User: The target is a CSD domain-containing protein from Pseudomonas. Its site mixes an exposed leucine and aromatic rings with charged and polar groups, so a binder has to cover greasy surface without leaving those groups unpaired.

Target: MAEQSGKVKSMNTDLHFGWIEFEPESEEEDDQLQFELIANSGIAVGSEVTFTKVLDPNKSGKFKATAVRLCLKS

Starting minibinder: SPPFEGLNLSEKEIQIVIRILRAETLRIKKAGKFTKQTIKDLGAVLWNFRAYVQKNGTEEDKRAVEQLISIPRIIVENQ

How are its variants compared?

Expert: Each variant makes one or more edits to the incumbent, the best version of this 79-residue helical binder so far, and is ranked against it. All structures and binding effects here come from computation rather than experiment.

User: What does Glu77→Leu do? This helix 3 glutamate lies against target Phe17 and Trp19 and hydrogen-bonds to the tryptophan.

Expert: The variant ranks worse, so the start remains the incumbent. No reliable bound structure emerges, but leucine cannot accept a hydrogen bond from Trp19, which may be the cost.

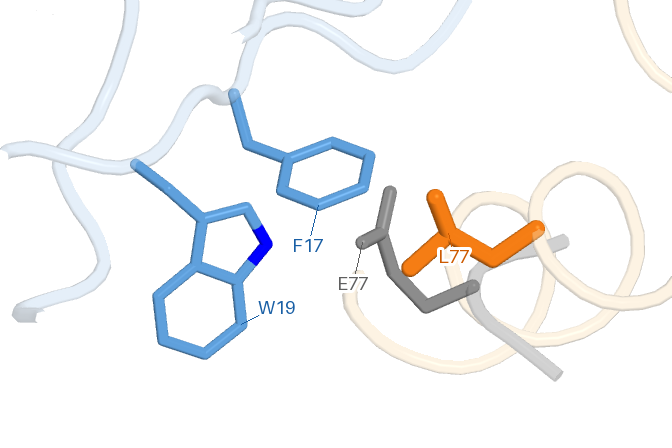
Glu77→Leu overlaid on the incumbent's pose, with the old side chain gray, the new one orange, and target Phe17 and Trp19 blue. Here and below, any dashes link polar atoms that lie close in one sampled model; a bond that most other predictions lack is treated as absent in the text.

User: How about Trp47→Phe, Gln67→Lys and Ile74→Asp together? Trp47, in helix 2, rests on target His16 and Glu36. In helix 3, Gln67 grazes target Asn58 and Ile74 grazes target Lys59.

Expert: This variant ranks far better and becomes the incumbent. Phe47 sits against target Leu15 and His16, Asp74 forms a salt bridge with Lys59, and Lys67 still only brushes Asn58. Binder Arg73 also gains a salt bridge to target Glu36. A better-fitting ring and new charge pairs are plausible reasons, though no single edit can take the credit.

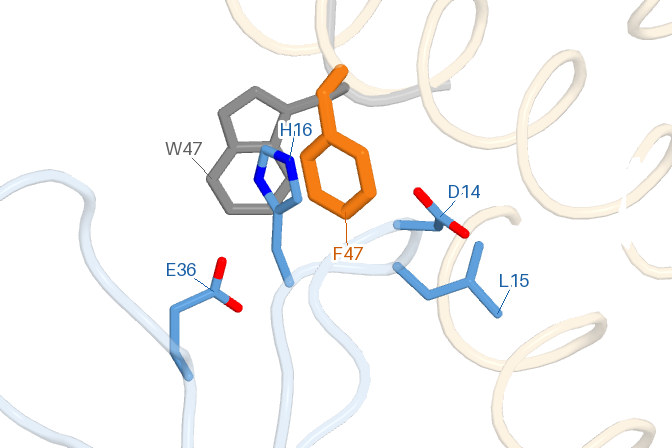
Trp47→Phe beside target Asp14, Leu15, His16 and Glu36.

User: And Phe47→Tyr, on the ring that meets target Leu15 and His16?

Expert: It is predicted to bind far worse. Tyrosine keeps His16 but loses Leu15. Its added hydroxyl may be hard to accommodate, shifting the ring away from the leucine.

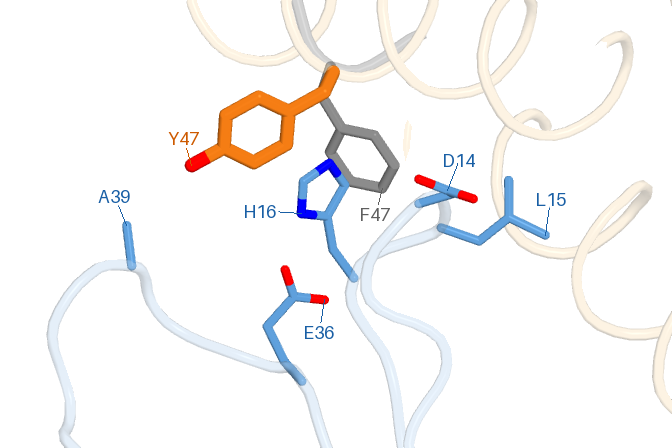
Phe47→Tyr near target Asp14, Leu15, His16 and Glu36.

User: Binder Lys67 makes only glancing contact with target Asn58. What happens with Lys67→Ser?

Expert: The edit is computed to be strongly unfavorable, and the binder has no dependable placement. So faint an original contact does not explain an effect this large.

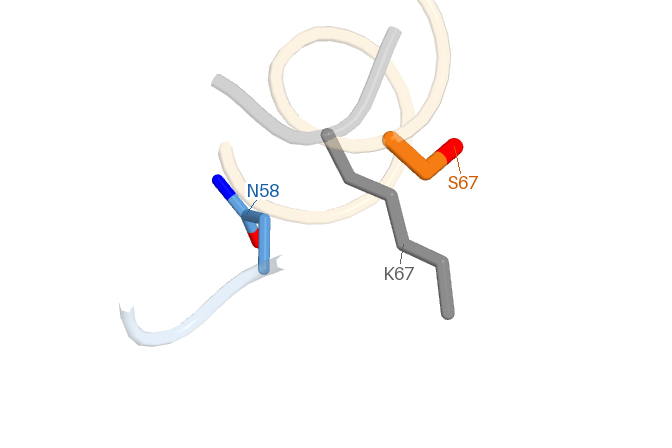
Lys67→Ser overlaid on the incumbent's pose, by target Asn58.

User: What about Phe47→Ser, where the ring lies on target Leu15 and His16?

Expert: That ranks far worse, with no convincing complex. Serine is small and polar, and probably leaves bare the surface that phenylalanine covers.

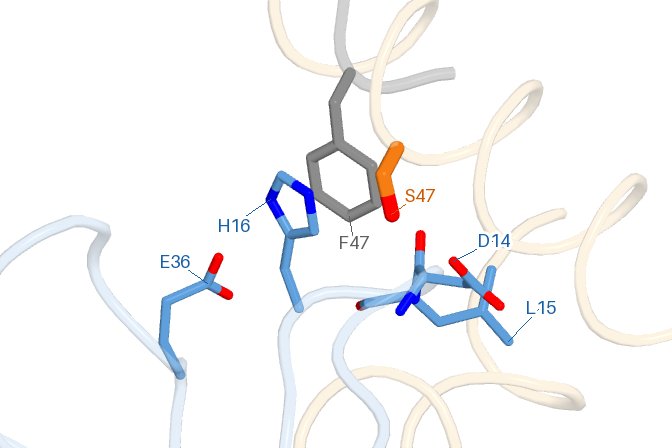
Phe47→Ser placed on the incumbent's pose, near target Leu15 and His16.

User: Consider Phe47→Ile, Arg73→Gly and Glu77→Leu. Phe47 touches target Leu15 and His16, and Glu77 target Phe17 and Trp19. Arg73, in helix 3, hydrogen-bonds to the target backbone at Leu15 and His16, lies along Leu15 and Phe17, and pairs with Glu36.

Expert: The combination is predicted to bind far worse, and its position on the target is uncertain. Losing a ring and the polar groups together likely undermines the interface, but the edits' shares cannot be separated.

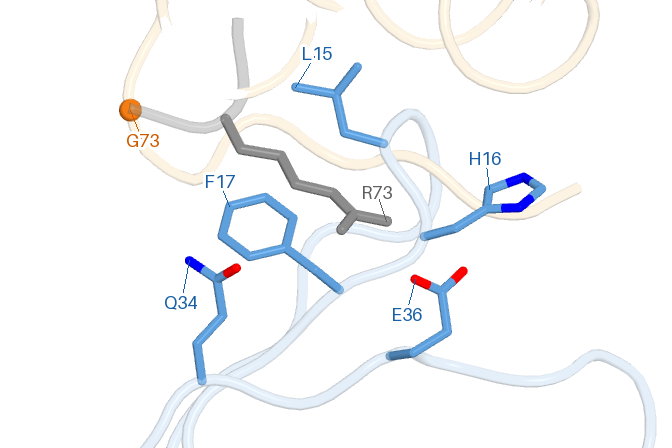
Arg73→Gly overlaid on the incumbent's pose, with target Leu15, His16, Phe17 and Glu36.

User: What of Arg73→Glu alone, at the residue linking that target backbone to Glu36?

Expert: It ranks far worse and yields no trustworthy structure. Glutamate cannot donate arginine's hydrogen bonds, and its negative charge would be expected to repel target Glu36.

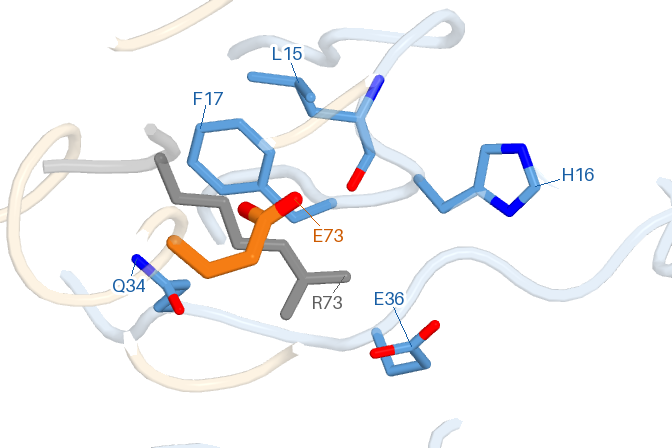
Arg73→Glu set on the incumbent's pose, among target Leu15, His16, Phe17 and Glu36.

User: Suppose Arg50→Gln, Arg73→Lys and Val76→Phe come together. Arg50, in helix 2, shares target Glu36 with Arg73, while Val76, in helix 3, touches target Leu15 and Phe17.

Expert: They are computed to be highly unfavorable, leaving the binding mode unresolved. Glutamine drops a charge, lysine lacks arginine's broad hydrogen-bonding head, and phenylalanine adds bulk. Any of these could contribute.

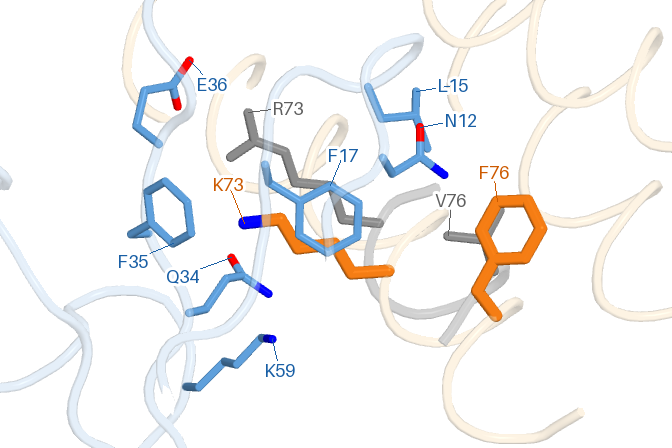
Arg73→Lys and Val76→Phe overlaid on the incumbent's pose, near target Leu15, Phe17 and Glu36.

User: Pro72, in helix 3, contacts target Leu15. How does Pro72→Leu fare?

Expert: It ranks better and is carried forward as the incumbent. Leu72 still meets Leu15. Elsewhere, binder Lys36 gains a salt bridge to target Asp14, and binder Lys67 settles against target Asn58, hydrogen-bonding to its backbone. Leucine offers greasy surface and restores the backbone NH that proline lacks, so a more regular helix may seat the binder better.

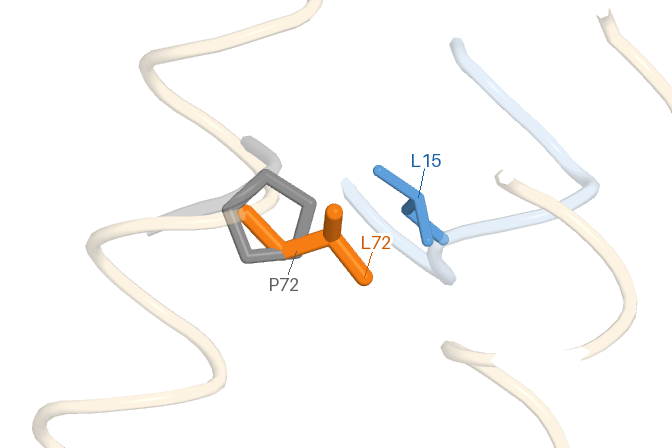
Pro72→Leu beside target Leu15.

User: And Glu66→Asp, at a helix 3 residue that just reaches target Asn58?

Expert: The ranking is about the same, so the incumbent stays. Aspartate also skims Asn58, suggesting that the length of this peripheral acid matters little.

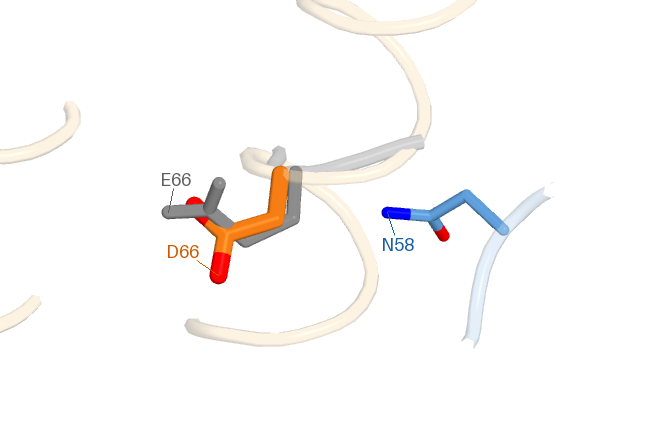
Glu66→Asp beside target Asn58.

User: What does Lys67→Leu do, now that the lysine lies against target Asn58 and bonds to its backbone?

Expert: Predicted binding is essentially unchanged, and Lys67 is retained. Leucine loses the hydrogen bond but still rests on Asn58. Given serine's poor showing in the previous incumbent, side-chain size may count for more than charge here.

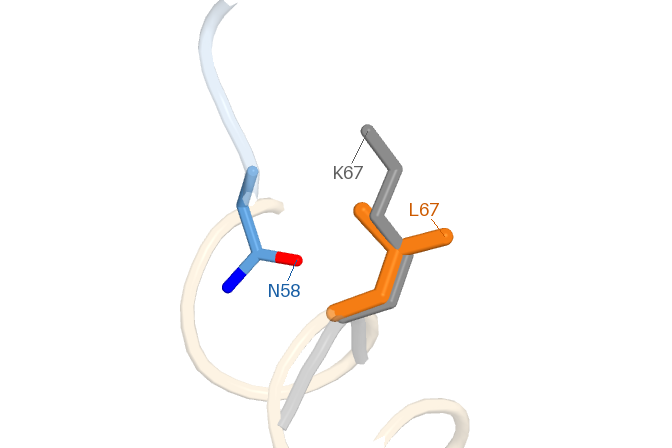
Lys67→Leu next to target Asn58.

User: Arg22, in helix 1, has no consistent contact with the target. What about Arg22→Lys?

Expert: It is computed to be roughly neutral and is not adopted. Lysine likewise finds no regular partner, fitting a conservative swap outside the interface. The bridge from binder Lys36 to target Asp14 disappears, which suggests that it contributes little.

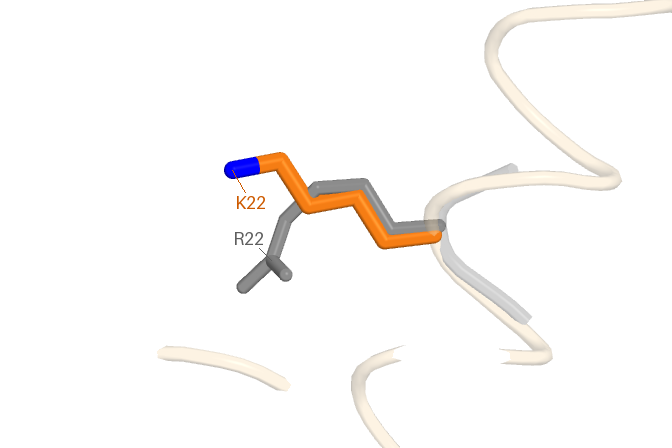
Arg22→Lys, with no target residue near enough to draw.

User: How does Arg73→Phe compare? The arginine combines packing on target Leu15 and Phe17 with backbone hydrogen bonds and the Glu36 bridge.

Expert: It is predicted to bind far worse. Phenylalanine touches target Leu15, Phe17 and Gln34 but makes none of those polar links. Binder Phe47 also loses target His16, and binder Lys36 its bridge to Asp14. Packing alone apparently cannot replace arginine's guanidinium group.

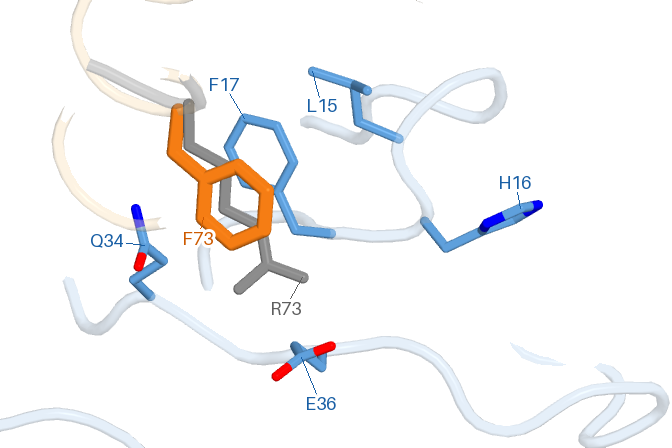
Arg73→Phe among target Leu15, His16, Phe17, Gln34 and Glu36.

User: Take Ile39→Val in helix 2, with Leu72→Asp and Val76→Tyr. All the old residues contact target Leu15, and Val76 also meets Phe17.

Expert: This variant ranks worse. Val39 and Asp72 scarcely reach Leu15, while Tyr76 keeps Leu15 and trades Phe17 for target Asn12. Binder Phe47 loses Leu15 too, and binder Lys40 replaces Lys36 in the bridge to target Asp14. A looser nonpolar cover around Leu15 is the likely collective cost.

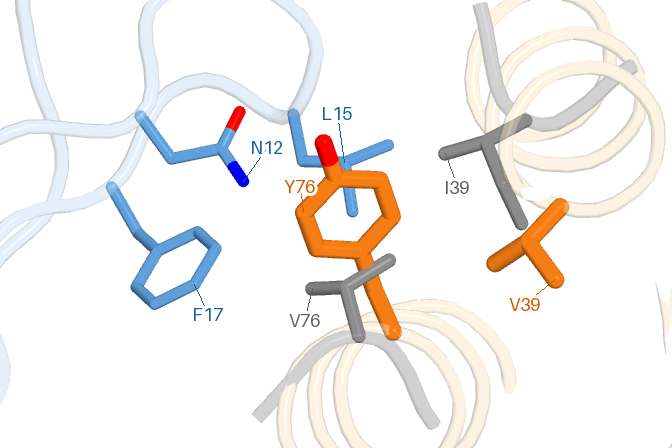
Val76→Tyr and Ile39→Val with target Asn12, Leu15 and Phe17.

User: What about Phe47→Gly, Lys67→Leu and Glu77→Val? Their present target partners are Leu15 and His16, Asn58, and Phe17 and Trp19, respectively.

Expert: Together they are computed to be very unfavorable. Gly47 makes no lasting contact, Leu67 only grazes Asn58, and Val77 touches both rings without the hydrogen bond. Binder Val76 loses Phe17, and Lys36 its salt bridge. Since Lys67→Leu alone is about neutral, the edits at 47 and 77 are the likelier causes.

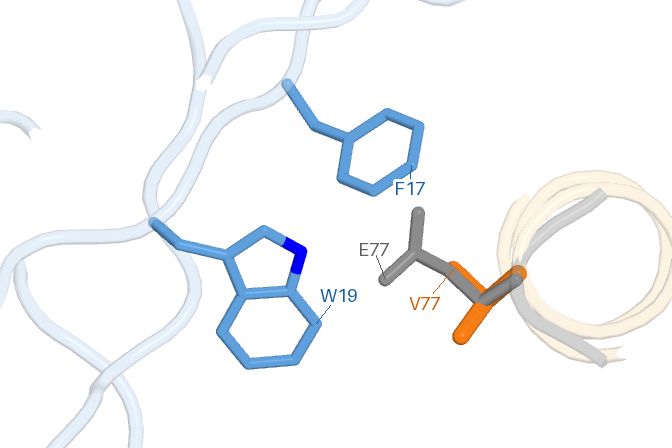
Glu77→Val beside target Phe17 and Trp19.

User: And Lys36→Tyr, Phe47→Ser and Glu66→Thr? Lys36, in helix 2, pairs with target Asp14, Phe47 covers target Leu15 and His16, and Glu66 brushes target Asn58.

Expert: The variant ranks far worse and cannot be placed reliably. Phe47→Ser is very costly by itself in the previous incumbent and may suffice to explain this, leaving the other edits' effects unknown.

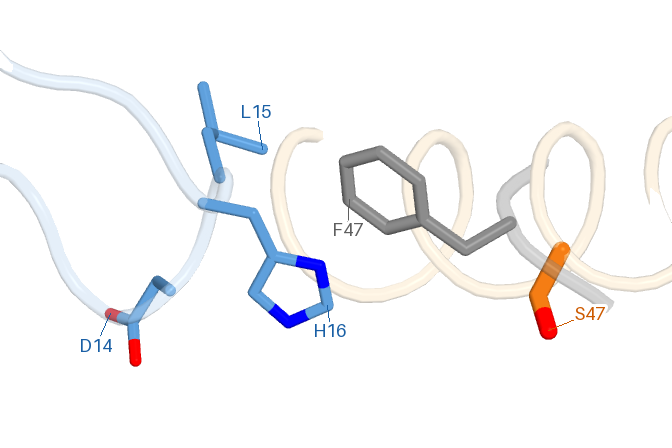
Phe47→Ser overlaid on the incumbent's pose, by target Asp14, Leu15 and His16.

User: What follows from Arg73→Ala, given the arginine's contacts with target Leu15, His16, Phe17 and Glu36?

Expert: Far worse binding is predicted, with no well-defined complex. A methyl group presumably supplies neither the reach nor the polar bonds this position needs.

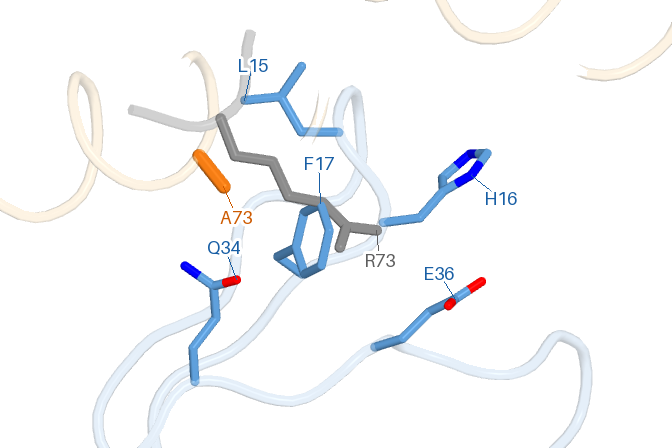
Arg73→Ala placed on the incumbent's pose, with target Leu15, His16, Phe17 and Glu36.

User: Ser70, in helix 3, sits against target Asn58. How does Ser70→His do?

Expert: It ranks worse. Histidine touches both Asn58 and target Lys59, but binder Lys67 loses its packing and hydrogen bond with Asn58, and binder Asp74 its bridge to Lys59. The larger side chain seems to crowd this target loop away from its other partners.

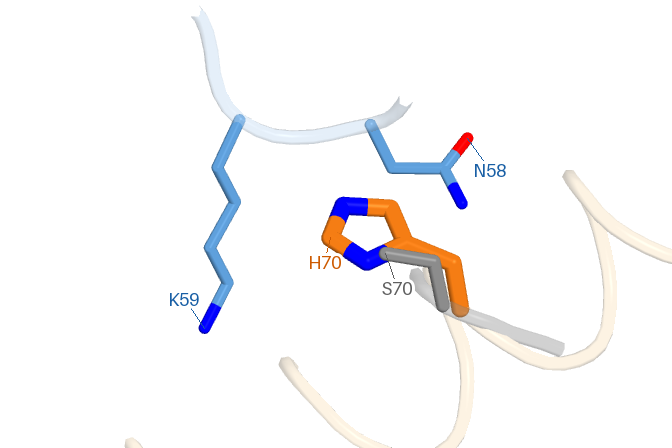
Ser70→His beside target Asn58 and Lys59.

User: What about Gly43→Ser, Phe47→Tyr and Leu72→Lys? Gly43, in helix 2, lightly touches target Leu15, while Phe47 and Leu72 press against it, with Phe47 also meeting His16.

Expert: The set is computed to be strongly unfavorable, and no clear bound arrangement results. Each edit brings a polar group near a greasy residue. Phe47→Tyr is already costly alone, so the others cannot be judged individually.

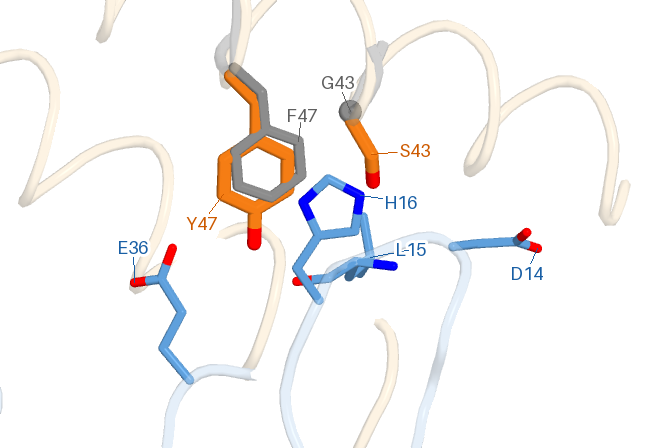
Phe47→Tyr and Gly43→Ser overlaid on the incumbent's pose, near target Asp14, Leu15, His16 and Glu36.

User: Which design is best overall?

Expert: It is the incumbent carrying Trp47→Phe, Gln67→Lys, Pro72→Leu and Ile74→Asp. It ranks far better than the start, and its interface is predicted with confidence.

Final sequence: SPPFEGLNLSEKEIQIVIRILRAETLRIKKAGKFTKQTIKDLGAVLFNFRAYVQKNGTEEDKRAVEKLISILRDIVENQ

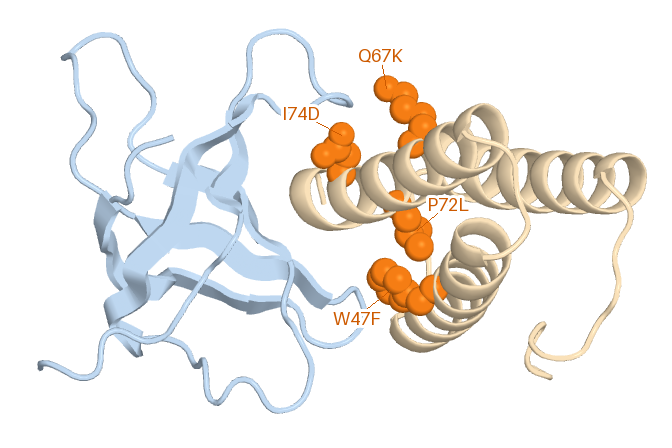
The whole final complex, with the target pale blue, the binder pale orange, and side chains that differ from the start as orange spheres.

User: So what does this target want from a binder?

Expert: The predictions favor a close nonpolar cover around target Leu15, supplied by binder Ile39, Phe47, Leu72 and Val76. At 47, phenylalanine far outranks tyrosine and serine, and at 72 leucine outranks proline.

They also favor arginine at binder position 73, where one side chain packs, hydrogen-bonds to the target backbone and joins binder Arg50 in pairing with target Glu36. Acidic, aromatic and small replacements all rank far worse. At 77, they prefer glutamate, which can hydrogen-bond to target Trp19, over leucine.

Facing the target loop at Asn58 and Lys59, the favored binder has a small residue at 70, a sizable one such as lysine or leucine at 67, and aspartate at 74, though that aspartate is never tested alone. Binder positions 22 and 66 tolerate conservative swaps. The predictions argue against polar groups in the cover around Leu15, against trading the polar bonds of Arg73 or Glu77 for packing alone, and against added bulk at 70.